# How Does an Antibody Hold a Charged, Uneven Patch of eL30?

The target is the large ribosomal subunit protein eL30 from Hadesarchaea archaeon, perhaps one domain of it. The site poses a mixed chemical problem. Basic side chains reach out from a helix and a strand, greasy residues sit in a nearby loop, and exposed backbone offers hydrogen bonds. How can one surface satisfy all three?

Every structure and every change in binding described here is a computer model's prediction, not an observation.

Target sequence: MDMEKELARAMQTGKVVLGTDRSLKAVKRGEAKLVILASNCPEDVADDFKHYSKISELKVIHLDKNSRELGIICGVPFTVNVLAVIDPGDSAILSAVGSG

Starting antibody, heavy and light variable domains: VH: DVQLQESGPSLVKPSQTLSLTCSVTGDSDSAPRMSWIRKFPGNRLEYMGFVYYEEYAAYNPSLKSRISITRDTSKNQYYLDLNSVTTEDTATYYCANVLKGYWGQGTLVTVSA VL: DIVLTQSPATLSVTPGNSVSLSCRASQSVSTLLHWYQQKSHESPRLLIKYTSESASGIPSRFSGSGSGTDFTLSINSVETEDFGMYFCQQQYGALSTFGGGTKLEIK

A model of the two together, with the target as the first chain:
């Protein structure tokens, strides 16, 4: 399963929010189905999202891509520390994470 | 089905601003990124930029400060503004969700004195 | 900017024969490369997405391959409706770009 391709597909055909604050809001509203953290995401930020995964069905993963690389994959001109998948669109991104 | 329609002037004078609207009908929930692309005489395609749900926008560096792409989610419309046009901006302009395969029919805009 | 160079610029073919169209990127675009057909007075039609995945409703005679910087669109047994322009597009990073196109015409 190619996570880079599936994230790009989710950006193009689904709904993904980018950024720490926007992602946390989506998680708190119960809208997020998956959170992806950059490899260099600050630990205190990552811990906030991991807390929500412990108290809900939310999956939180680290991608082995830093925030610059994650921005490139998402097709945006800025770095991305955190993103939240709201709608996978045509992607297999929800099934690609370590659940299966 | 999703339908995309470009609208705006077919003739613009040099130095003016070209303003186009892309109207989306049908299942709009499937259009996360809306792109503007133009085709020049001679069949060259140029990706102009996009806007994404959260009002992110990114633009072709060759168009830099001349271009603005925005959306109005309440009207399900997307806008292209291109400032300070010259005859070299004469092209057919498309709005598109390219990977879903939804393209407008295109609108020819001629820039002429 | 990632420059996509398509070759040949024009390809003349007798219907029934097979052809290959080349797209080369100035730097790696991973597999994030797509192919379009555009006929006169029509909007572009997505043929192949992500290097090798057929778009919905595309005949099986169209296929794609490659990775990184070197990509190919193959058309087996060209039909008369296949004549027109073919473009590759990359979506690696914030700025997408298109190739200059290959015109497929009847020999």
């Amino acid at each position: 399963m190619d996570m880079e391709k599936e994230l790009a597909r989710a950006m193009q055909t689904g709904k993904v929010v980018l950024g720490t604050d926007r992602s946390l809001k989506a998680v708190k509203r119960g809208e997020a189905k998956l959170v992806i953290l950059a490899s260099n995401c600050p630990e205190d930020v990552a811990d906030d999202f991991k807390h929500y995964s412990k108290i809900s069905e939310l999956k939180v993963i680290h991608l082995d891509k830093n925030s610059r690389e994650l921005g490139i994959i998402c097709g945006v001109p800025f770095t991305v520390n955190v993103l939240a998948v709201i709608d996978p669109g045509d992607s297999a991104i929800l099934s690609a994470v370590g659940s299966g | 089905d999703v339908q995309l329609q470009e609208s705006g002037p077919s003739l613009v004078k040099p130095s003016q601003t070209l303003s186009l609207t892309c109207s989306v009908t049908g299942d709009s929930d499937s259009a996360p990124r809306m792109s503007w692309i133009r085709k020049f005489p001679g069949n060259r395609l140029e990706y102009m930029g996009f806007v994404y749900y959260e009002e992110y926008a990114a633009y072709n560096p060759s168009l830099k400060s001349r271009i603005s792409i925005t959306r109005d989610t309440s009207k399900n419309q997307y806008y292209l503004d291109l400032n300070s046009v010259t005859t070299e901006d004469t092209a057919t302009y498309y709005c598109a969700n390219v990977l879903k395969g939804y393209w407008g029919q295109g609108t020819l805009v001629t820039v002429s004195a | 900017d990632i420059v996509l160079t398509q070759s040949p610029a024009t390809l003349s073919v007798t219907p029934g024969n097979s052809v290959s169209l080349s797209c080369r990127a100035s730097q790696s675009v991973s597999t994030l490369l797509h192919w379009y057909q555009q006929k006169s007075h029509e909007s572009p039609r997505l043929l192949i997405k992500y290097t090798s995945e057929s778009a919905s409703g595309i005949p099986s005679r169209f296929s794609g391959s490659g990775s990184g910087t070197d990509f190919t669109l193959s058309i087996n047994s060209v039909e008369t409706e296949d004549f027109g322009m073919y473009f590759c597009q990359q979506q690696y990073g914030a700025l997408s770009t298109f190739g200059g196109g290959t015109k497929l015409e009847i020999k």

H: marks the antibody's heavy chain and L: its light chain; residues without a prefix belong to the target. Numbers run sequentially along each chain. Each mutant is compared with the parent sequence, the best design so far.

## H:Y53Q + H:Y56S + L:T31N

Problem: In CDR-H2, H:Tyr53 packs against Lys15, while H:Tyr56 packs on Leu18 and Phe78 and hydrogen-bonds to the backbone of Leu18. In CDR-L1, L:Thr31 only grazes Asp2 and Lys5. What happens when all three become smaller or more polar?

Solution: The mutant is predicted to bind worse, so the parent sequence stands. L:Asn31 gains a hydrogen bond to Asp2, and H:Glu54 a salt bridge with Arg22, but H:Gln53 and H:Ser56 make only glancing contacts. The likely reason is the loss of two broad aromatic side chains.

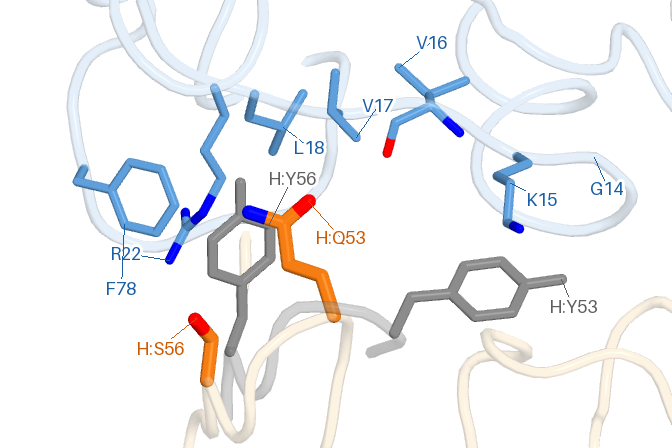
Close-up of H:Y56S and H:Y53Q, with the old side chains gray, the new ones orange and target residues, including Lys15, Leu18 and Phe78, blue. These views use one predicted model apiece and draw its polar contacts as dashes; a bond that most other predictions lack is treated as absent in the text.

## H:Y52N + H:Y56M

Problem: H:Tyr52, also in CDR-H2, packs on Met11 and hydrogen-bonds to the backbone of Met11 and Val16. H:Tyr56 has its contacts with Leu18 and Phe78. Can the loop spare both tyrosines?

Solution: Predicted affinity is about the same, and the parent sequence is kept. H:Asn52 touches nothing steadily and H:Met56 only brushes Val76. Meanwhile H:Tyr53 picks up a hydrogen bond to the backbone of Val16, and H:Glu54 a salt bridge with Arg22. These gains may offset the losses.

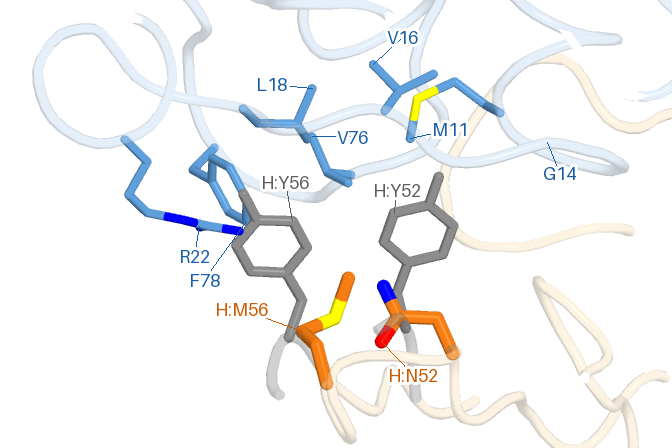
Close-up of H:Y56M and H:Y52N near Met11, Val16, Leu18 and Phe78.

## H:L99Q + L:A94H

Problem: H:Leu99 in CDR-H3 packs on Gln12, and L:Ala94 in CDR-L3 packs on Pro77. Does it matter if both side chains become more polar?

Solution: Hardly, according to the model: predicted affinity is level with the parent sequence, which remains. H:Gln99 still packs on Gln12, and L:His94 covers Val76 as well as Pro77. Both replacements probably have enough bulk to keep the old contacts.

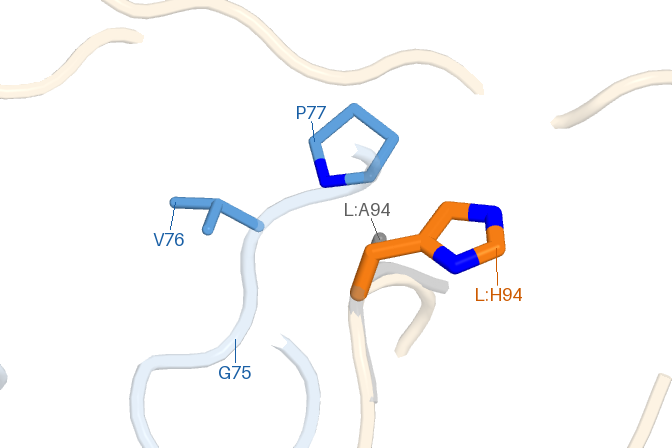
Close-up of L:A94H beside Gly75, Val76 and Pro77.

## H:Y53W + H:E54D

Problem: H:Tyr53 packs on Lys15, and its neighbor H:Glu54 barely reaches that lysine. What might a larger aromatic ring and a shorter acid do here?

Solution: This mutant is a better predicted binder and becomes the parent sequence, carrying both mutations forward. H:Trp53 packs on Lys15 and Val17, and H:Asp54 forms a salt bridge with Arg22, although H:Tyr56 no longer packs on Leu18. Wider aromatic cover and paired opposite charges plausibly help, but their shares cannot be separated.

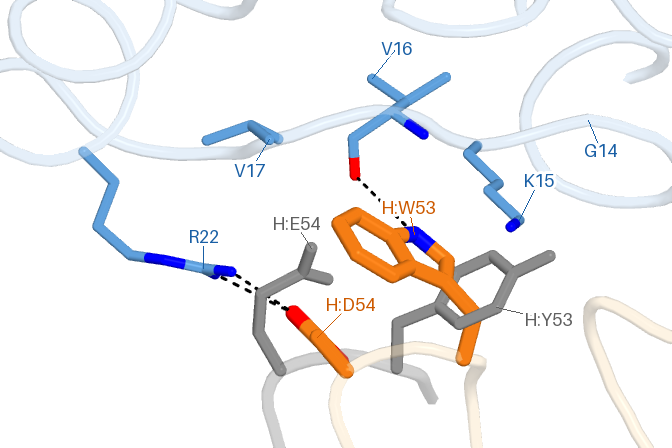
Close-up of H:Y53W and H:E54D near Lys15, Val17 and Arg22.

## L:L32W + L:Y50I + L:Y92L

Problem: Three light-chain loops change together. L:Leu32 packs on Ala8, L:Tyr50 on Lys5 and Arg9, and L:Tyr92 on Ile72. Will other hydrophobic side chains serve as well?

Solution: They are predicted to bind worse, and the parent sequence is unchanged. L:Trp32 still packs on Ala8, but L:Ile50 keeps only Lys5 and L:Leu92 has no steady contact. L:Ala94 also leaves Pro77, while H:Leu99 gains Thr13. Losing two tyrosine rings is the probable cost.

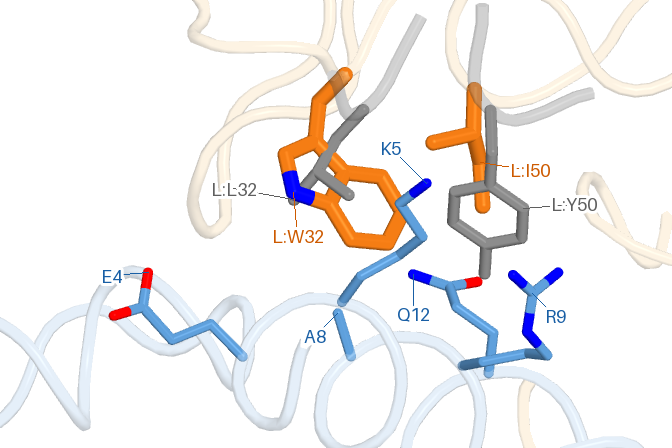
Close-up of L:Y50I and L:L32W near Lys5, Ala8 and Arg9.

## H:R33K + H:V98G

Problem: H:Arg33 in CDR-H1 packs on Gln12 and hydrogen-bonds with it. H:Val98 in CDR-H3 has no steady target contact. Can such quiet changes matter?

Solution: Yes, in the model: predicted affinity is higher, and both mutations enter the parent sequence. H:Lys33 retains the Gln12 contacts, H:Gly98 still touches nothing, and neighboring H:Asn97 gains a hydrogen bond to the backbone of Gln12. Glycine's extra flexibility may let the loop settle, though neither mutation was tested alone.

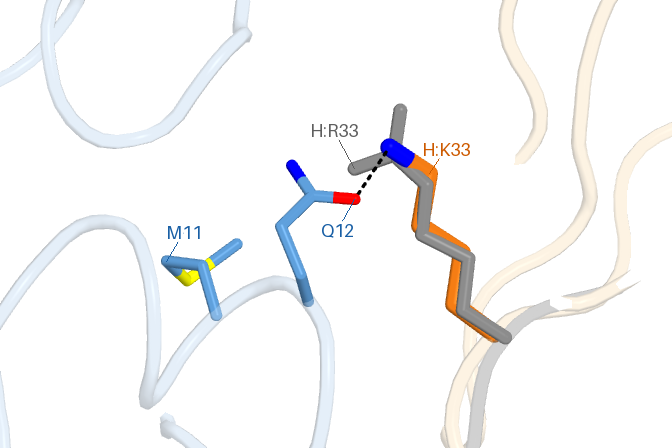
Close-up of H:R33K near Met11 and Gln12.

## H:A58V + H:G101S

Problem: Neither H:Ala58 in CDR-H2 nor H:Gly101 in CDR-H3 has a steady target contact. Could a little added bulk find one?

Solution: H:Val58 does, packing on Pro77, whereas H:Ser101 does not. Even so, predicted affinity barely moves and the parent sequence stays. One small hydrophobic contact may simply be too little to register.

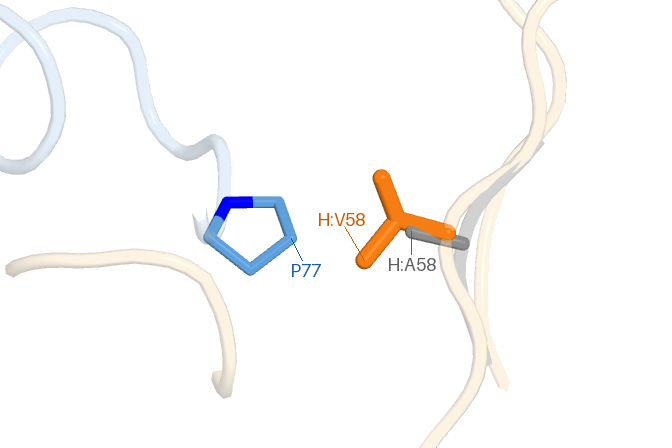
Close-up of H:A58V beside Pro77.

## H:A31I + H:K100L + L:Q91T

Problem: H:Lys100 in CDR-H3 packs on Thr13 and forms a salt bridge with Asp90. L:Gln91 in CDR-L3 hydrogen-bonds with Gln12, while H:Ala31 in CDR-H1 has no steady contact. How costly is it to replace all three?

Solution: No clear cost appears: the mutant is predicted to bind about as well, and the parent sequence remains. Yet H:Ile31 and H:Leu100 make no steady contacts, L:Thr91 only skims Gln12, and H:Asn97 and H:Leu99 lose their holds there. The contacts do not explain this tolerance.

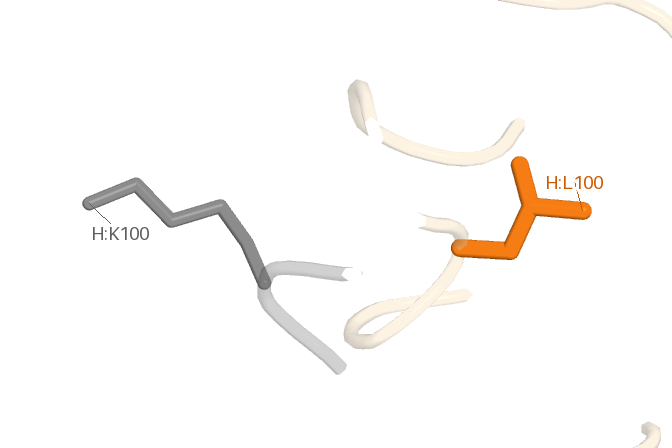
Close-up of H:K100L, with the old binder laid onto the new pose and no target residue close enough to be drawn.

## H:Y56M + L:T31S + L:Q91T

Problem: H:Tyr56 now packs on Phe78, L:Thr31 lies lightly against Asp2 and Lys5, and L:Gln91 hydrogen-bonds with Gln12. Does methionine suit the greasy loop in this newer setting?

Solution: The predicted affinity is neither clearly higher nor lower, so the parent sequence holds. H:Met56 keeps Phe78, and L:Ser31 matches the old threonine. L:Thr91 loses the hydrogen bond and L:Ala94 leaves Val76, but H:Asp29 gains a salt bridge with Lys15 and H:Ala58 packs on Pro77. Gains and losses may roughly cancel.

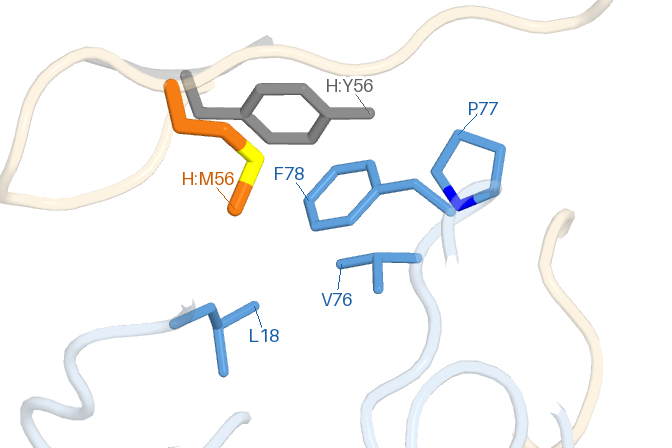
Close-up of H:Y56M near Leu18, Val76, Pro77 and Phe78.

## L:K49R + L:Y92K

Problem: L:Lys49, a framework residue, sits close to the like-charged Arg9. L:Tyr92 packs on Ile72. What follows from keeping the first charge and adding a second?

Solution: The mutant is a much poorer predicted binder, and the parent sequence is retained. L:Arg49 gains a salt bridge with Asp90 but stays near Arg9. L:Lys92 barely meets Ile72, L:Gly93 loses its backbone hydrogen bond there, and L:Ala94 leaves Val76, though L:Leu32 gains Lys5. A charged chain is probably a poor partner for greasy Ile72.

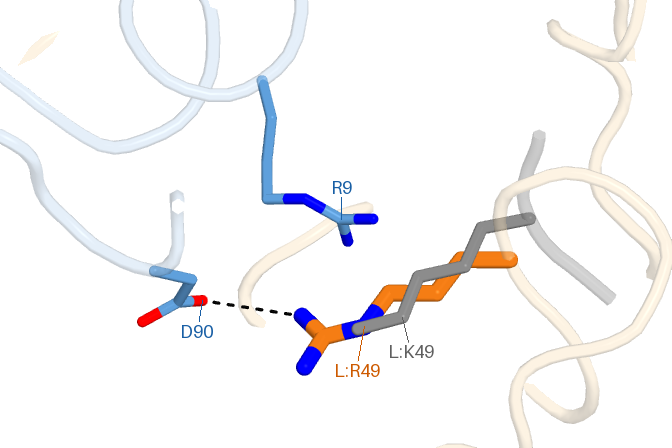
Close-up of L:K49R near Arg9 and Asp90.

## H:D29S + L:T51A

Problem: H:Asp29 in CDR-H1 and L:Thr51 in CDR-L2 have no steady target contacts. Does changing them alter binding from a distance?

Solution: Predicted affinity is essentially unchanged, leaving the parent sequence as it was. H:Ser29 and L:Ala51 touch nothing steadily either, which fits the flat result.

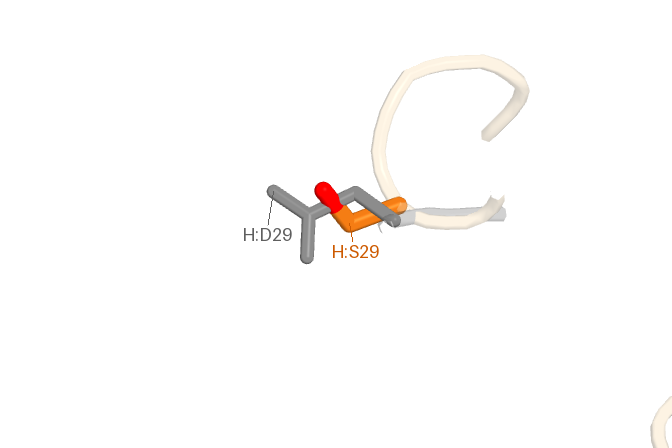
Close-up of H:D29S, with no target residue close enough to be drawn.

## H:Y52N + H:K100L + L:T31S

Problem: H:Tyr52 still packs on Met11 and hydrogen-bonds to the backbone of Met11 and Val16. H:Lys100 holds Thr13 and Asp90, and L:Thr31 grazes Asp2 and Lys5. Can this parent sequence lose that tyrosine alongside the other two?

Solution: Not without a price: the mutant is predicted to bind worse and is set aside. H:Asn52 and H:Leu100 make no steady contacts, while L:Ser31 behaves like threonine. H:Lys33, H:Trp53 and H:Asn97 lose contacts too. Asparagine is probably too small to replace tyrosine here, but the mixture does not isolate its effect.

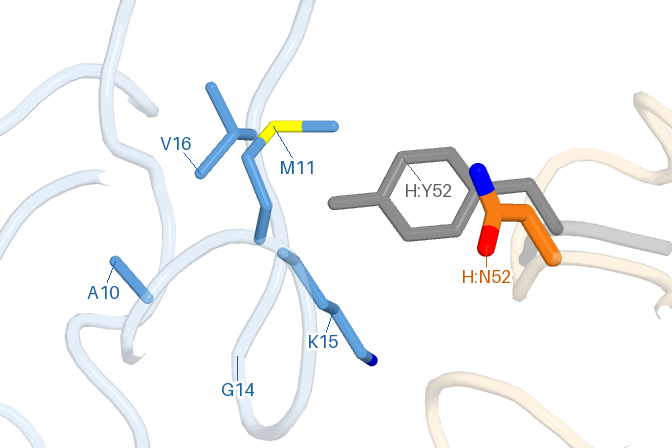
Close-up of H:Y52N near Met11, Lys15 and Val16.

## H:F50L + H:Y52Q

Problem: H:Phe50 in CDR-H2 lightly touches Gly75, beside the well-connected H:Tyr52. Will a longer polar side chain at 52 do better, with leucine at 50?

Solution: The predicted affinity is far lower, and the parent sequence stays. H:Leu50 loses Gly75, and H:Gln52 merely brushes Met11. Hydrogen bonds made by H:Trp53, H:Asn97 and L:Gly93 vanish, despite new packing by H:Tyr56 on Val76 and L:Leu32 on Lys5. Losing two aromatic rings may unsettle the loop.

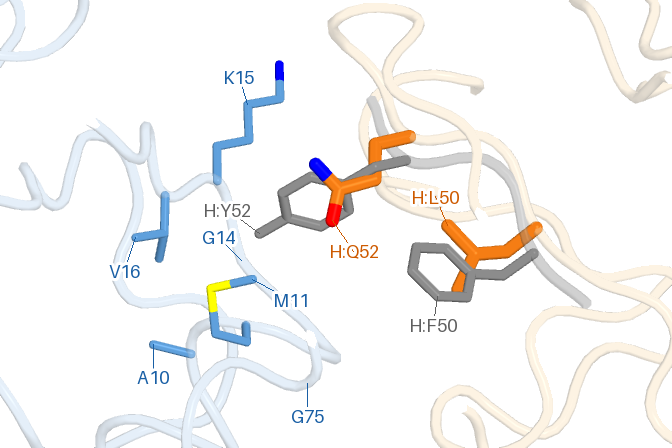
Close-up of H:Y52Q and H:F50L near Met11, Val16 and Gly75.

## H:Y52W + L:Y92R

Problem: If position 52 favors an aromatic ring, would tryptophan do? The same mutant replaces L:Tyr92, which packs on Ile72, with arginine.

Solution: It is a poorer predicted binder, and the parent sequence remains. H:Trp52 packs on Met11, Leu18 and Val76, yet the tyrosine's backbone hydrogen bonds are gone, as is the one from H:Trp53 to Val16. L:Arg92 finds no steady contact, and L:Ala94 leaves Val76. Tryptophan lacks tyrosine's hydroxyl, a plausible part of the loss.

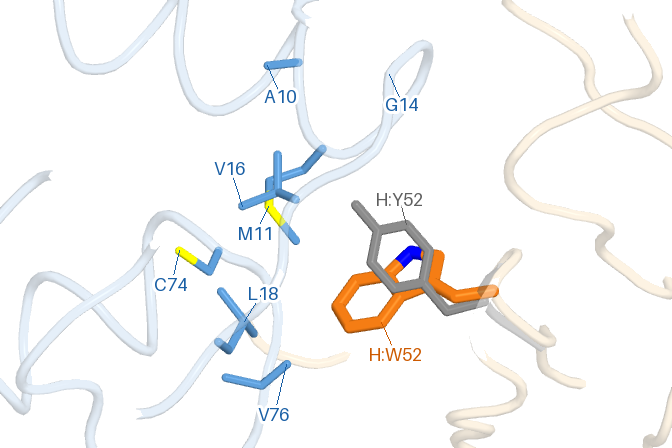
Close-up of H:Y52W near Met11, Val16, Leu18 and Val76.

## H:Y56M + H:A58V + L:T31S

Problem: H:Tyr56 packs on Phe78, H:Ala58 has no steady contact, and L:Thr31 grazes Asp2 and Lys5. What if methionine and valine face the greasy loop together?

Solution: The mutant is predicted to bind better, and all three mutations join the parent sequence. H:Met56 packs on Leu18, Val76 and Phe78, H:Val58 packs on Pro77, and L:Ser31 keeps the light contacts of threonine. More hydrophobic cover is the likely benefit, though only the combination shows it.

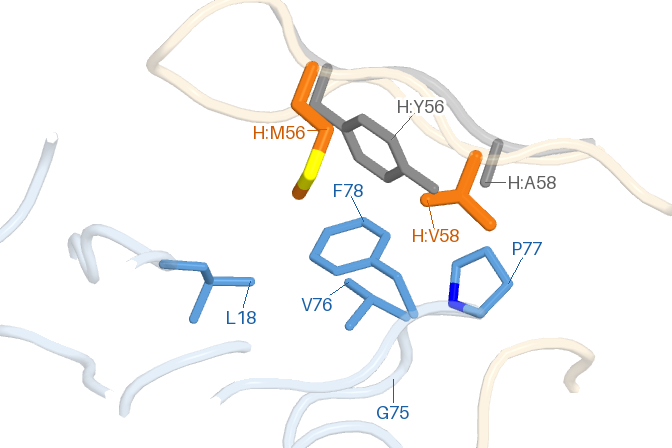
Close-up of H:Y56M and H:A58V near Leu18, Val76, Pro77 and Phe78.

## The Final Design

This last parent sequence is the best overall, and is predicted to bind far better than the starting antibody. It carries H:R33K, H:Y53W, H:E54D, H:Y56M, H:A58V, H:V98G and L:T31S.

Final antibody, heavy and light variable domains: VH: DVQLQESGPSLVKPSQTLSLTCSVTGDSDSAPKMSWIRKFPGNRLEYMGFVYWDEMAVYNPSLKSRISITRDTSKNQYYLDLNSVTTEDTATYYCANGLKGYWGQGTLVTVSA VL: DIVLTQSPATLSVTPGNSVSLSCRASQSVSSLLHWYQQKSHESPRLLIKYTSESASGIPSRFSGSGSGTDFTLSINSVETEDFGMYFCQQQYGALSTFGGGTKLEIK

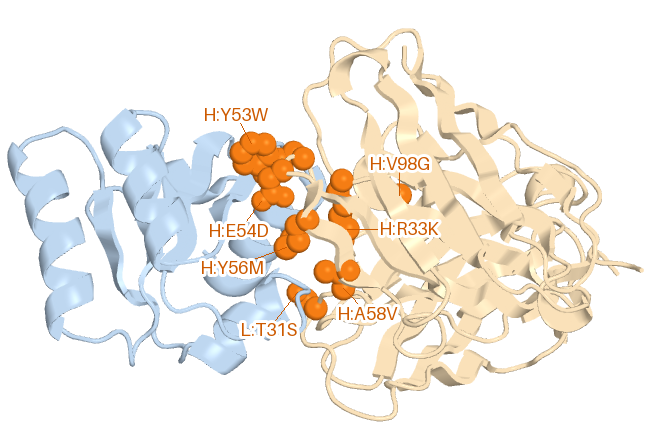
The whole final complex, with the target pale blue, the binder pale orange and the side chains that differ from the start shown as orange spheres.

## What Does This Target Want from a Binder?

The predictions favor a CDR-H2 that does several jobs. Position H:52 suits tyrosine, which combines a ring with hydrogen bonds to the target's backbone. Asparagine was tolerated once, in an earlier parent sequence, but later mixtures containing asparagine, glutamine or tryptophan all fared worse. H:53 favors a broad aromatic over Lys15 and Val17, and H:54 an acid facing Arg22. H:56 and H:58 favor hydrophobic side chains against the loop around Val76, Pro77 and Phe78; serine at H:56 appeared only in a losing mixture.

In the light chain, L:Tyr92 looks worth keeping against Ile72: leucine, lysine and arginine each appeared in poorer predicted binders, always with other mutations. L:Tyr50 and L:Glu53 meet the basic pair Lys5 and Arg9, and the acid, never varied, pairs naturally with their charge.

What should be avoided? Chiefly, small polar replacements for the contacting aromatics, and positive charge facing Ile72. The model is more forgiving at H:99, L:94 and L:31, where some changes preserved contact. H:Lys100 remains uncertain: its loss was tolerated in one mixture and accompanied a decline in another.